Substitutions in a minibinder against a PUB domain-containing protein

The target is a PUB domain-containing protein from Dunaliella tertiolecta.

Target sequence: MDDNLLDYKHNHPINVSNCVAMLLKIFNNVLEHPEEQKFRQVKAGGNAFRNNISSIKGGEKLMTLAGWRVQVKDMEKYYVFEGDPGSRKMDILRETANTLQKAMATVNEKAERKRQEMQAAGAMEKARKEQILRALEDDKEDRKLRSGKASGNM

Starting binder sequence: SGFFIGEVRELARRFRPLRPELERYVPLLRAEGSEDAMIVSASLRQLGRQLRHALRHGATAEELRSIRRNSRKTERFARSYKRHLEA

Here is the predicted structure of the unmutated complex.
């Protein structure tokens, strides 16, 4: 299920790292300050949320999986968390935060490896070949569409 | 309570033609798979309730600020989506 967030065919490793870090901050604010209502509402239209979570495939899905629900106020979308201290909802939030925390080491390692690959490989040549790598990454589920030349997108 | 009643009446007057226009847009937005369908639908219900309550009972300054904000954003959306449909 975390395959979409960690799906490096669609997400650059550094952007994934930033997304995970922001999700952790949102979740830990509630876990560490469960009585502070201001942490239980997050504006989805805010710049930080848009840039770090909404722009990343799978980012907003993790908000929902962690137990946040969508609410609309004044033409604005919010994620709201209503789990009480000690509740199952709070346990789910904690479990999700723990999973993301464990993933941080792997996410950071992939970001560093990608950075090193780009430096070592001479970016011109390797950028043109990355389409082939995406086609080979997995033949299981993503075989249906292969646009080796066009998927390099901006 | 007469405070703010003139402004509340004016915002209600502007909402009256806006609501059916946006209600016609909701199914189009839903067919596009846009989250805006849900946002618009919820906001129209919210604004309608806010205006009815304020017309009957008056509005605090905070309530009026919320009505103004919702009204302004709803109008902006309607203009923007209308241009989109005409393109």
């Amino acid at each position: 299920m975390d395959d979409n967030l960690l799906d490096y065919k669609h997400n650059h490793p550094i952007n994934v790292s930033n997304c995970v870090a922001m999700l952790l901050k949102i979740f830990n604010n509630v876990l560490e300050h469960p009585e502070e209502q201001k942490f239980r509402q997050v504006k989805a239209g805010g710049n930080a949320f848009r840039n770090n979570i909404s722009s990343i495939k799978g980012g907003e899905k993790l908000m929902t999986l962690a137990g946040w629900r969508v609410q609309v106020k004044d033409m604005e979308k919010y994620y709201v968390f209503e789990g009480d201290p000690g509740s199952r909802k709070m346990d789910i939030l904690r479990e999700t935060a723990n999973t993301l925390q464990k993933a941080m080491a792997t996410v950071n390692e992939k970001a560093e490896r990608k950075r090193q690959e780009m430096q070592a490989a001479g970016a011109m040549e390797k950028a043109r070949k990355e389409q082939i790598l995406r086609a080979l990454e997995d033949d299981k589920e993503d075989r249906k569409l292969r646009s080796g030349k066009a998927s390099g997108n901006m | 309570s007469g405070f703010f009643i003139g402004e509340v009446r004016e915002l209600a007057r502007r909402f009256r033609p806006l609501r059916p226009e946006l209600e016609r847009y909701v199914p189009l937005l839903r067919a596009e798979g846009s989250e805006d369908a849900m946002i618009v639908s919820a906001s129209l219900r919210q604004l309608g309730r806010q205006l009815r309550h304020a017309l009957r009972h008056g509005a605090t300054a905070e309530e009026l600020r919320s009505i103004r904000r919702n009204s302004r954003k709803t109008e902006r959306f309607a203009r923007s989506y209308k241009r989109h449909l005409e393109a």

Every structure and outcome here comes from computation, and none from an assay.

Trial 1. Before I order Ile39 to Lys, Val40 to Met, Gln46 to Glu and Lys73 to Leu together, are they predicted to hurt binding? On binder helix 2, Ile39 rests against target Val72 and Met75, Val40 grazes Met75, and Gln46 hydrogen-bonds to the backbone of target Asp74. On helix 3, Lys73 touches target Met75 and forms a salt bridge with Glu76. Yes, predicted binding suffers, and the starting design remains the incumbent. The variant cannot be placed reliably on the target. Putting a charge against nonpolar side chains at position 39 may contribute, but no substitution is isolated.

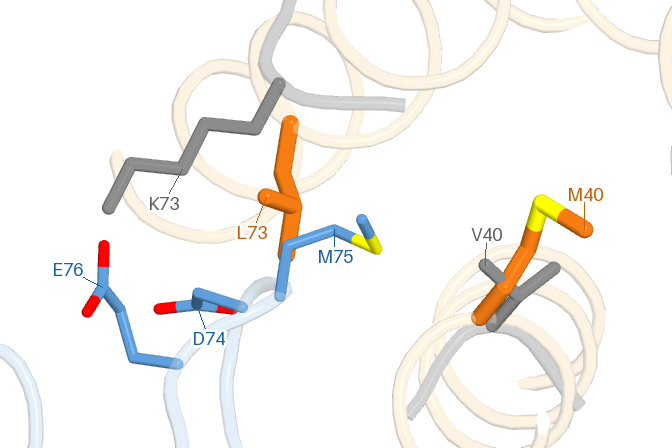
Binder Lys73 to Leu and Val40 to Met on the earlier pose, with old side chains gray, new ones orange, and target Asp74, Met75 and Glu76 blue. Throughout, dashed lines are the polar contacts of just the one model drawn; the text counts only contacts that most of the models share.

Trial 2. How does Asp36 to Tyr, at a helix 2 position with no stable target contact, alter the way the binder recognises the target? Predicted recognition improves greatly, and this becomes the incumbent. Tyr36 lies against target Met75, and the aromatic ring probably covers that nonpolar side chain as a short, charged aspartate cannot. Binder Lys73 gains contact with target Asp74 but loses its salt bridge, and binder Gln46 and Ser66 lose their hydrogen bonds to Asp74.

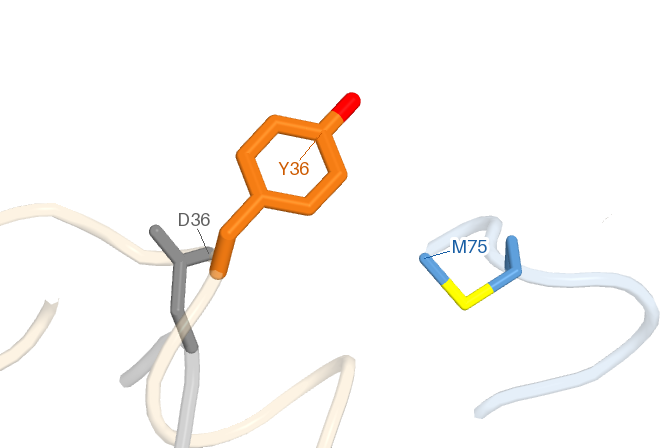
Binder Asp36 to Tyr, with target Met75.

Trial 3. In the model, does Ile39 to Val tighten or loosen the complex, given that the isoleucine now touches target Val72, Met75 and Lys77? It loosens the modelled complex, so the incumbent stays. Valine, one carbon smaller, keeps only the Met75 contact, which suggests that the extra reach of isoleucine is needed to span this patch.

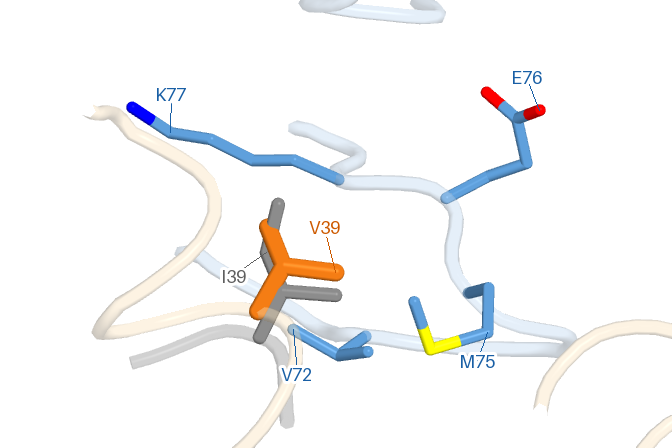
Binder Ile39 to Val, with target Val72, Met75, Glu76 and Lys77.

Trial 4. True or false: Met38 to Arg, replacing a helix 2 side chain that leans on target Val72, would cost the binder some predicted binding? True, the predicted loss is large, and Met38 is kept. No dependable arrangement of the complex emerges. Arginine's charged tip is probably a poor partner for a nonpolar valine on the target's strand.

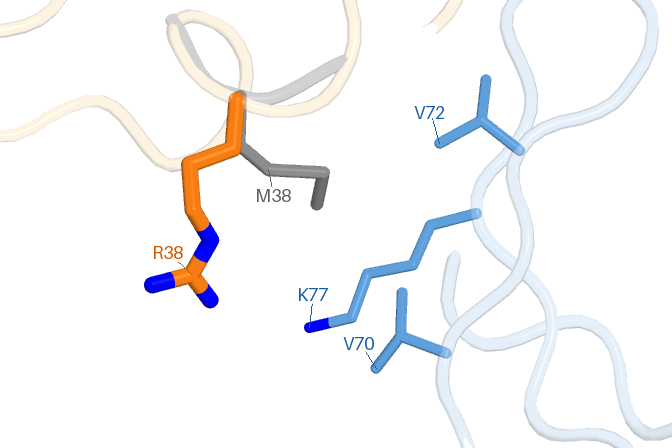
Binder Met38 to Arg on the earlier pose, with target Val70, Val72 and Lys77.

Trial 5. Before Ser43 to Phe goes on the order sheet, should I expect harm from replacing this helix 2 serine, which sits against target Met75? Yes, predicted binding suffers badly, and the incumbent stands. The binder's position becomes uncertain. Serine is small enough to let the helix approach closely, and there is likely no room for a phenyl ring.

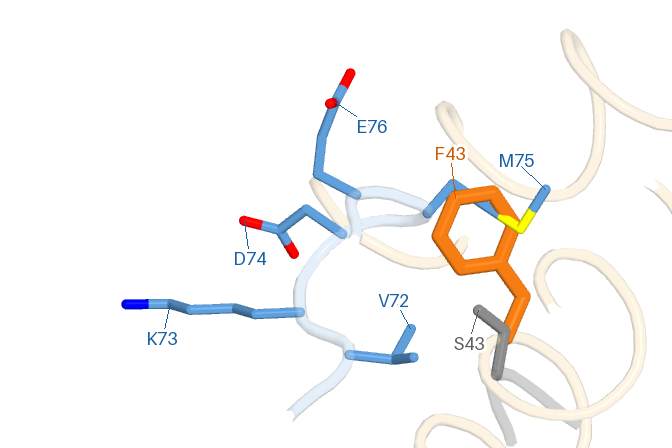
Binder Ser43 to Phe on the earlier pose, with target Val72, Lys73, Asp74, Met75 and Glu76.

Trial 6. How do Glu35 to Val, Met38 to Ile, Arg69 to Met and Asn70 to Gln together alter recognition? Binder Glu35 and Arg69 form salt bridges with target Lys77 and Asp74 respectively, binder Met38 touches target Val72, and binder Asn70 brushes target Asp74 and Met75. Predicted recognition worsens sharply, and none is carried forward. There is no trustworthy pose to inspect. Removing both salt bridges is a plausible cause, though their share cannot be separated from the other changes.

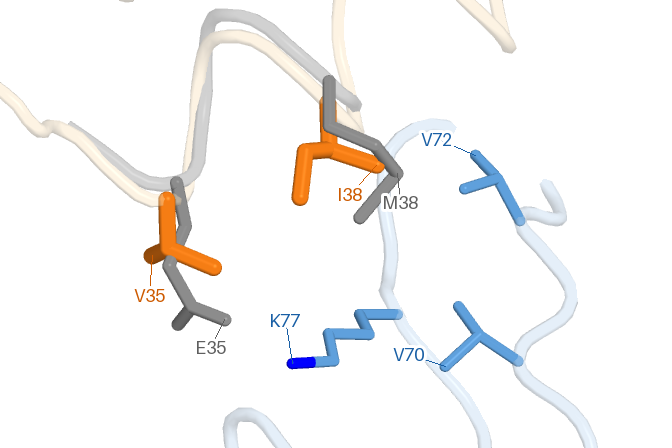
Binder Glu35 to Val and Met38 to Ile on the earlier pose, with target Val70, Val72 and Lys77.

Trial 7. Does Ile39 to Phe, enlarging the binder residue that lies among target Val72, Met75 and Lys77, tighten or loosen the modelled complex? It loosens it greatly, and Ile39 stays. The prediction settles on no clear binding geometry. Since the smaller valine also loses ground, this site seems to select for size and shape as well as nonpolar character.

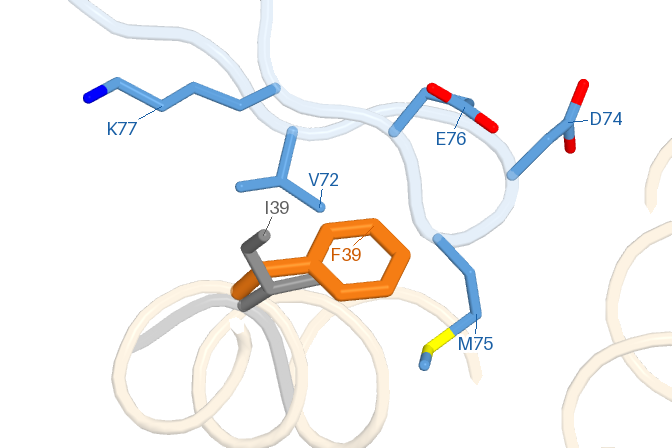
Binder Ile39 to Phe on the earlier pose, with target Val72, Asp74, Met75, Glu76 and Lys77.

Trial 8. True or false: Met38 to Ile alone, at the binder's contact with target Val72, would cost some predicted binding? True, binding is predicted to weaken, and the incumbent is unchanged. Ile38 makes no lasting contact with the target. Taken with the arginine result, this suggests that the position needs both length and a nonpolar end, which methionine supplies.

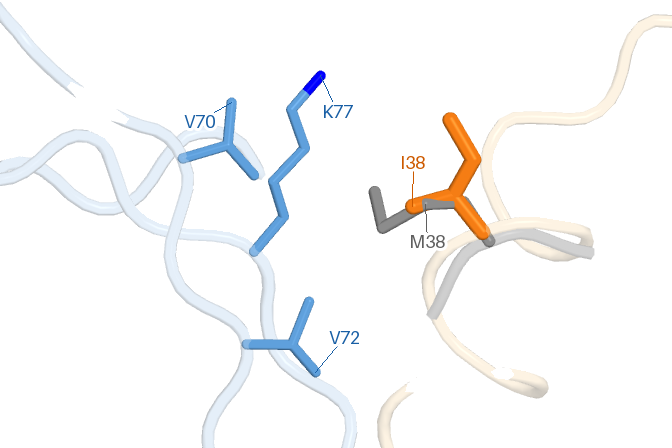
Binder Met38 to Ile, with target Val70, Val72 and Lys77.

Trial 9. Before I order Tyr36 to Gln, does giving up the ring that lies against target Met75 hurt predicted binding? Yes, it suffers, so Tyr36 is retained. Gln36 only skims Met75, although binder Glu35 gains packing against target Lys77. Both glutamine and aspartate trail tyrosine here, probably because neither offers methionine a broad aromatic face.

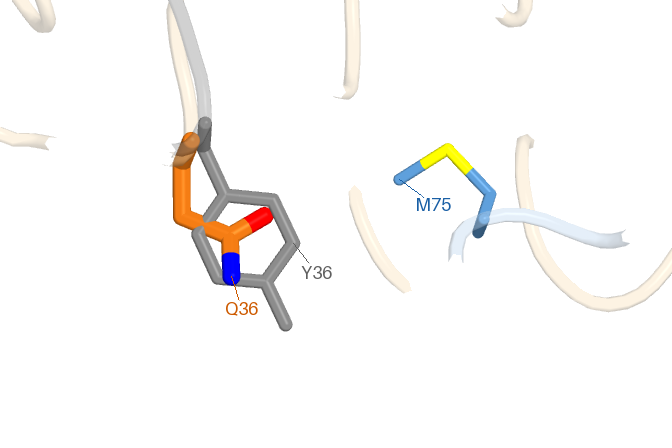
Binder Tyr36 to Gln, with target Met75.

Trial 10. How does Thr74 to Asn, at a helix 3 position that hardly reaches target Met75, alter recognition? Predicted recognition worsens, and the incumbent holds. Yet binder Asn74 now presses against Met75, binder Glu35 packs against target Lys77, and binder Gln46 hydrogen-bonds to the backbone and side chain of target Asp74. These added contacts do not explain the loss.

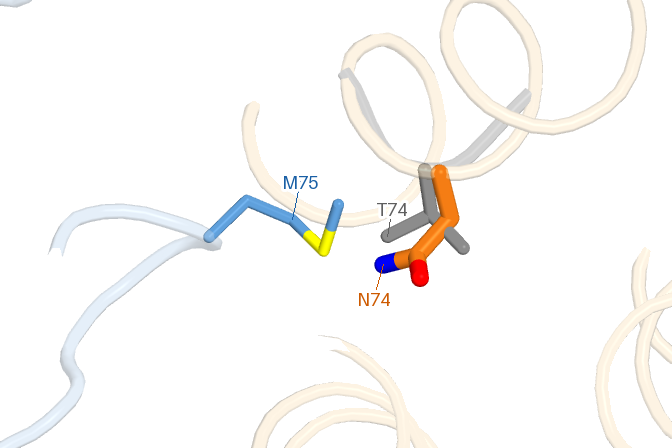
Binder Thr74 to Asn beside target Met75, with the old binder laid onto the new pose.

Trial 11. In the model, do Ile5 to Arg, Glu35 to Asp, Asn70 to Leu and Thr74 to Val together tighten or loosen the complex? In the binder, Ile5 on helix 1 has no regular target contact, Glu35 pairs with target Lys77, and Asn70 and Thr74 graze target Met75, with Asn70 also brushing target Asp74. They tighten the modelled complex, and all four enter the incumbent. Leu70 packs against target Asp74 and Met75, and Val74 against Met75. Asp35 keeps the salt bridge and adds packing with Lys77, while Arg5 stays out of the interface. Binder Ser43 and Gln46 gain hydrogen bonds, but binder Arg69 and Lys73 let go of target Asp74. A more nonpolar enclosure for Met75 may explain the gain, though no single substitution can take the credit.

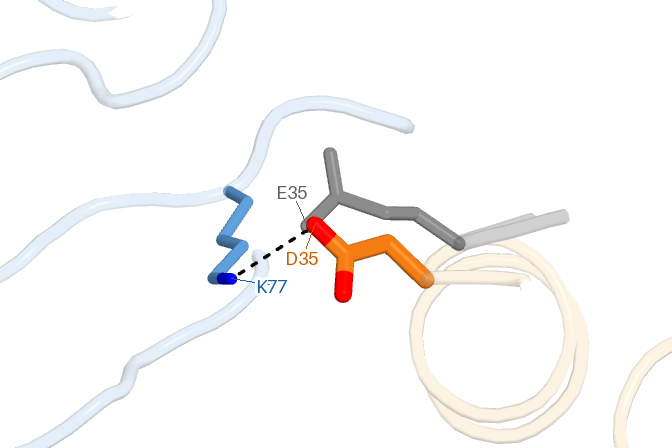
Binder Glu35 to Asp, with target Lys77.

Trial 12. True or false: Gln50 to Leu, at a helix 2 position without a persistent target contact, would cost some predicted binding? False; predicted binding improves, and this becomes the incumbent. Leu50 has no persistent contact either. Binder Arg69 regains its packing and salt bridge with target Asp74, binder Gln46 shifts its hydrogen bonding from Asp74 to the backbone of target Val72, and binder Ser43 loses its bond to the backbone of target Met75. The effect appears indirect, perhaps through leucine's preference for helices.

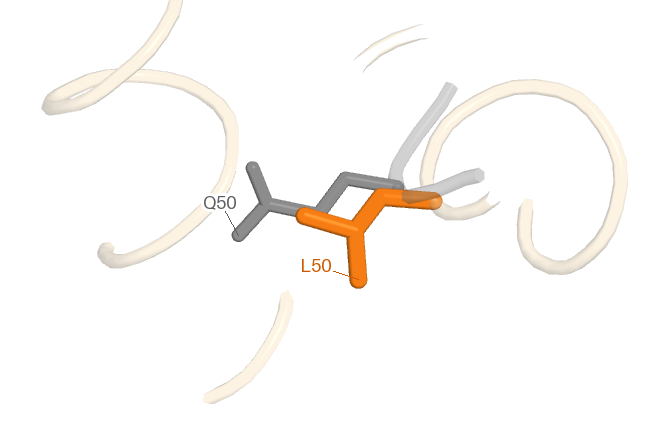
Binder Gln50 to Leu, with no target residue close enough to be drawn.

Trial 13. Before I add Phe77 to Tyr to the order, is a hydroxyl on this helix 3 ring, which rests on target Met75, expected to hurt? Yes, predicted binding suffers, and Phe77 stays. Tyr77 still touches Met75, and binder Lys73 gains a hydrogen bond to the backbone of target Asp74. The contacts leave the loss unexplained, though partly burying a polar hydroxyl could be costly.

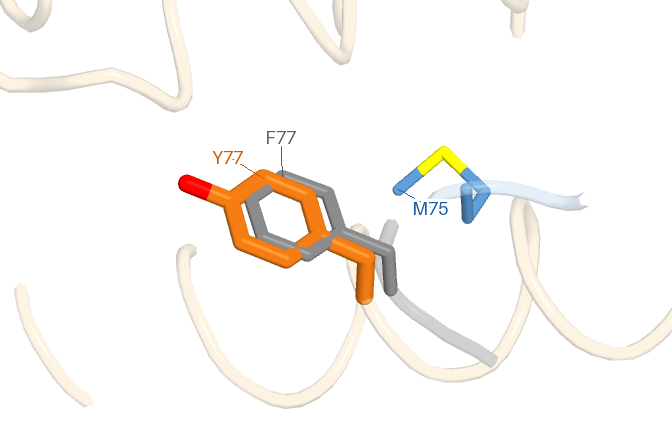
Binder Phe77 to Tyr, with target Met75.

Trial 14. How does Arg69 to Glu alter recognition, given that this helix 3 arginine lies against target Asp74 and forms a salt bridge with it? Predicted recognition worsens, and Arg69 is kept. Glu69 finds no steady partner, and binder Lys73 also loses contact with Asp74. Binder Gln46 switches its hydrogen bonding back to Asp74, and binder Ser43 bonds to the backbone of target Met75 again. Replacing an attractive charge pair with two negative charges is the likely cost.

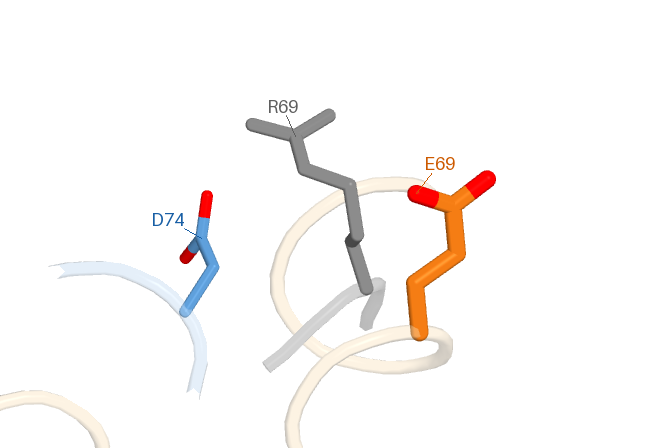
Binder Arg69 to Glu, with target Asp74.

Trial 15. Does Gln46 to Val, replacing the helix 2 residue that hydrogen-bonds to the backbone of target Val72, tighten or loosen the modelled complex? It loosens it, and the incumbent remains. Val46 has no stable contact with the target. Its short side chain cannot form hydrogen bonds, which probably accounts for the loss.

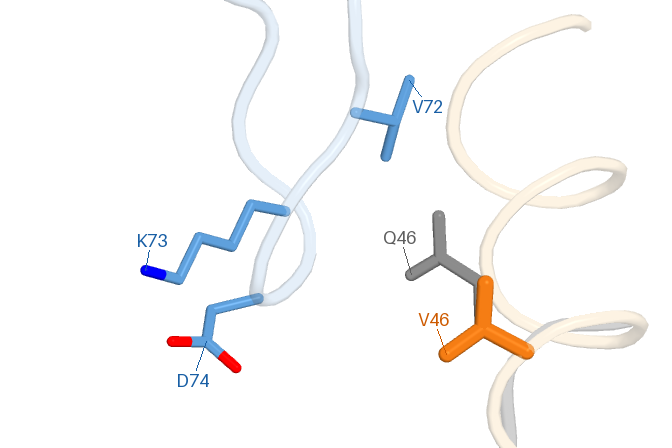
Binder Gln46 to Val, with target Val72, Lys73 and Asp74.

The best design overall comes from trial 12 and carries Ile5 to Arg, Glu35 to Asp, Asp36 to Tyr, Gln50 to Leu, Asn70 to Leu and Thr74 to Val. It is predicted to bind far better than the start, with a confidently modelled interface.

Final binder sequence: SGFFRGEVRELARRFRPLRPELERYVPLLRAEGSDYAMIVSASLRQLGRLLRHALRHGATAEELRSIRRLSRKVERFARSYKRHLEA

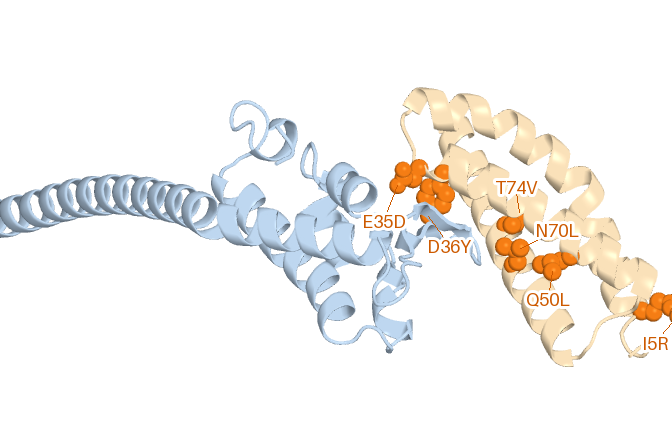
The whole final complex, with the target pale blue, the binder pale orange and side chains that differ from the start as orange spheres.

What does this target want from a binder? The predictions favor a close, largely nonpolar fit around target Met75 in its loop and along target Val70 and Val72 on the adjoining strand. On binder helix 2, that means aromatic Tyr36, long and flexible Met38, isoleucine at 39, and small residues such as Ala42 and Ser43. On helix 3 it means Phe77, along with Leu70 and Val74, which are supported only as part of a group.

Around this core, the predictions favor binder Arg69 opposite target Asp74 and a hydrogen-bonding Gln46 within reach of the target backbone. Every incumbent also keeps an acidic residue at binder position 35 facing target Lys77, and binder Leu50 seems to help indirectly. The predictions argue against charge or shorter reach at binder position 38, a smaller or bulkier residue at 39, a large ring at 43, and smaller polar residues at 36. They also disfavor valine at 46, a negative charge at 69, asparagine at 74 and an added hydroxyl at 77.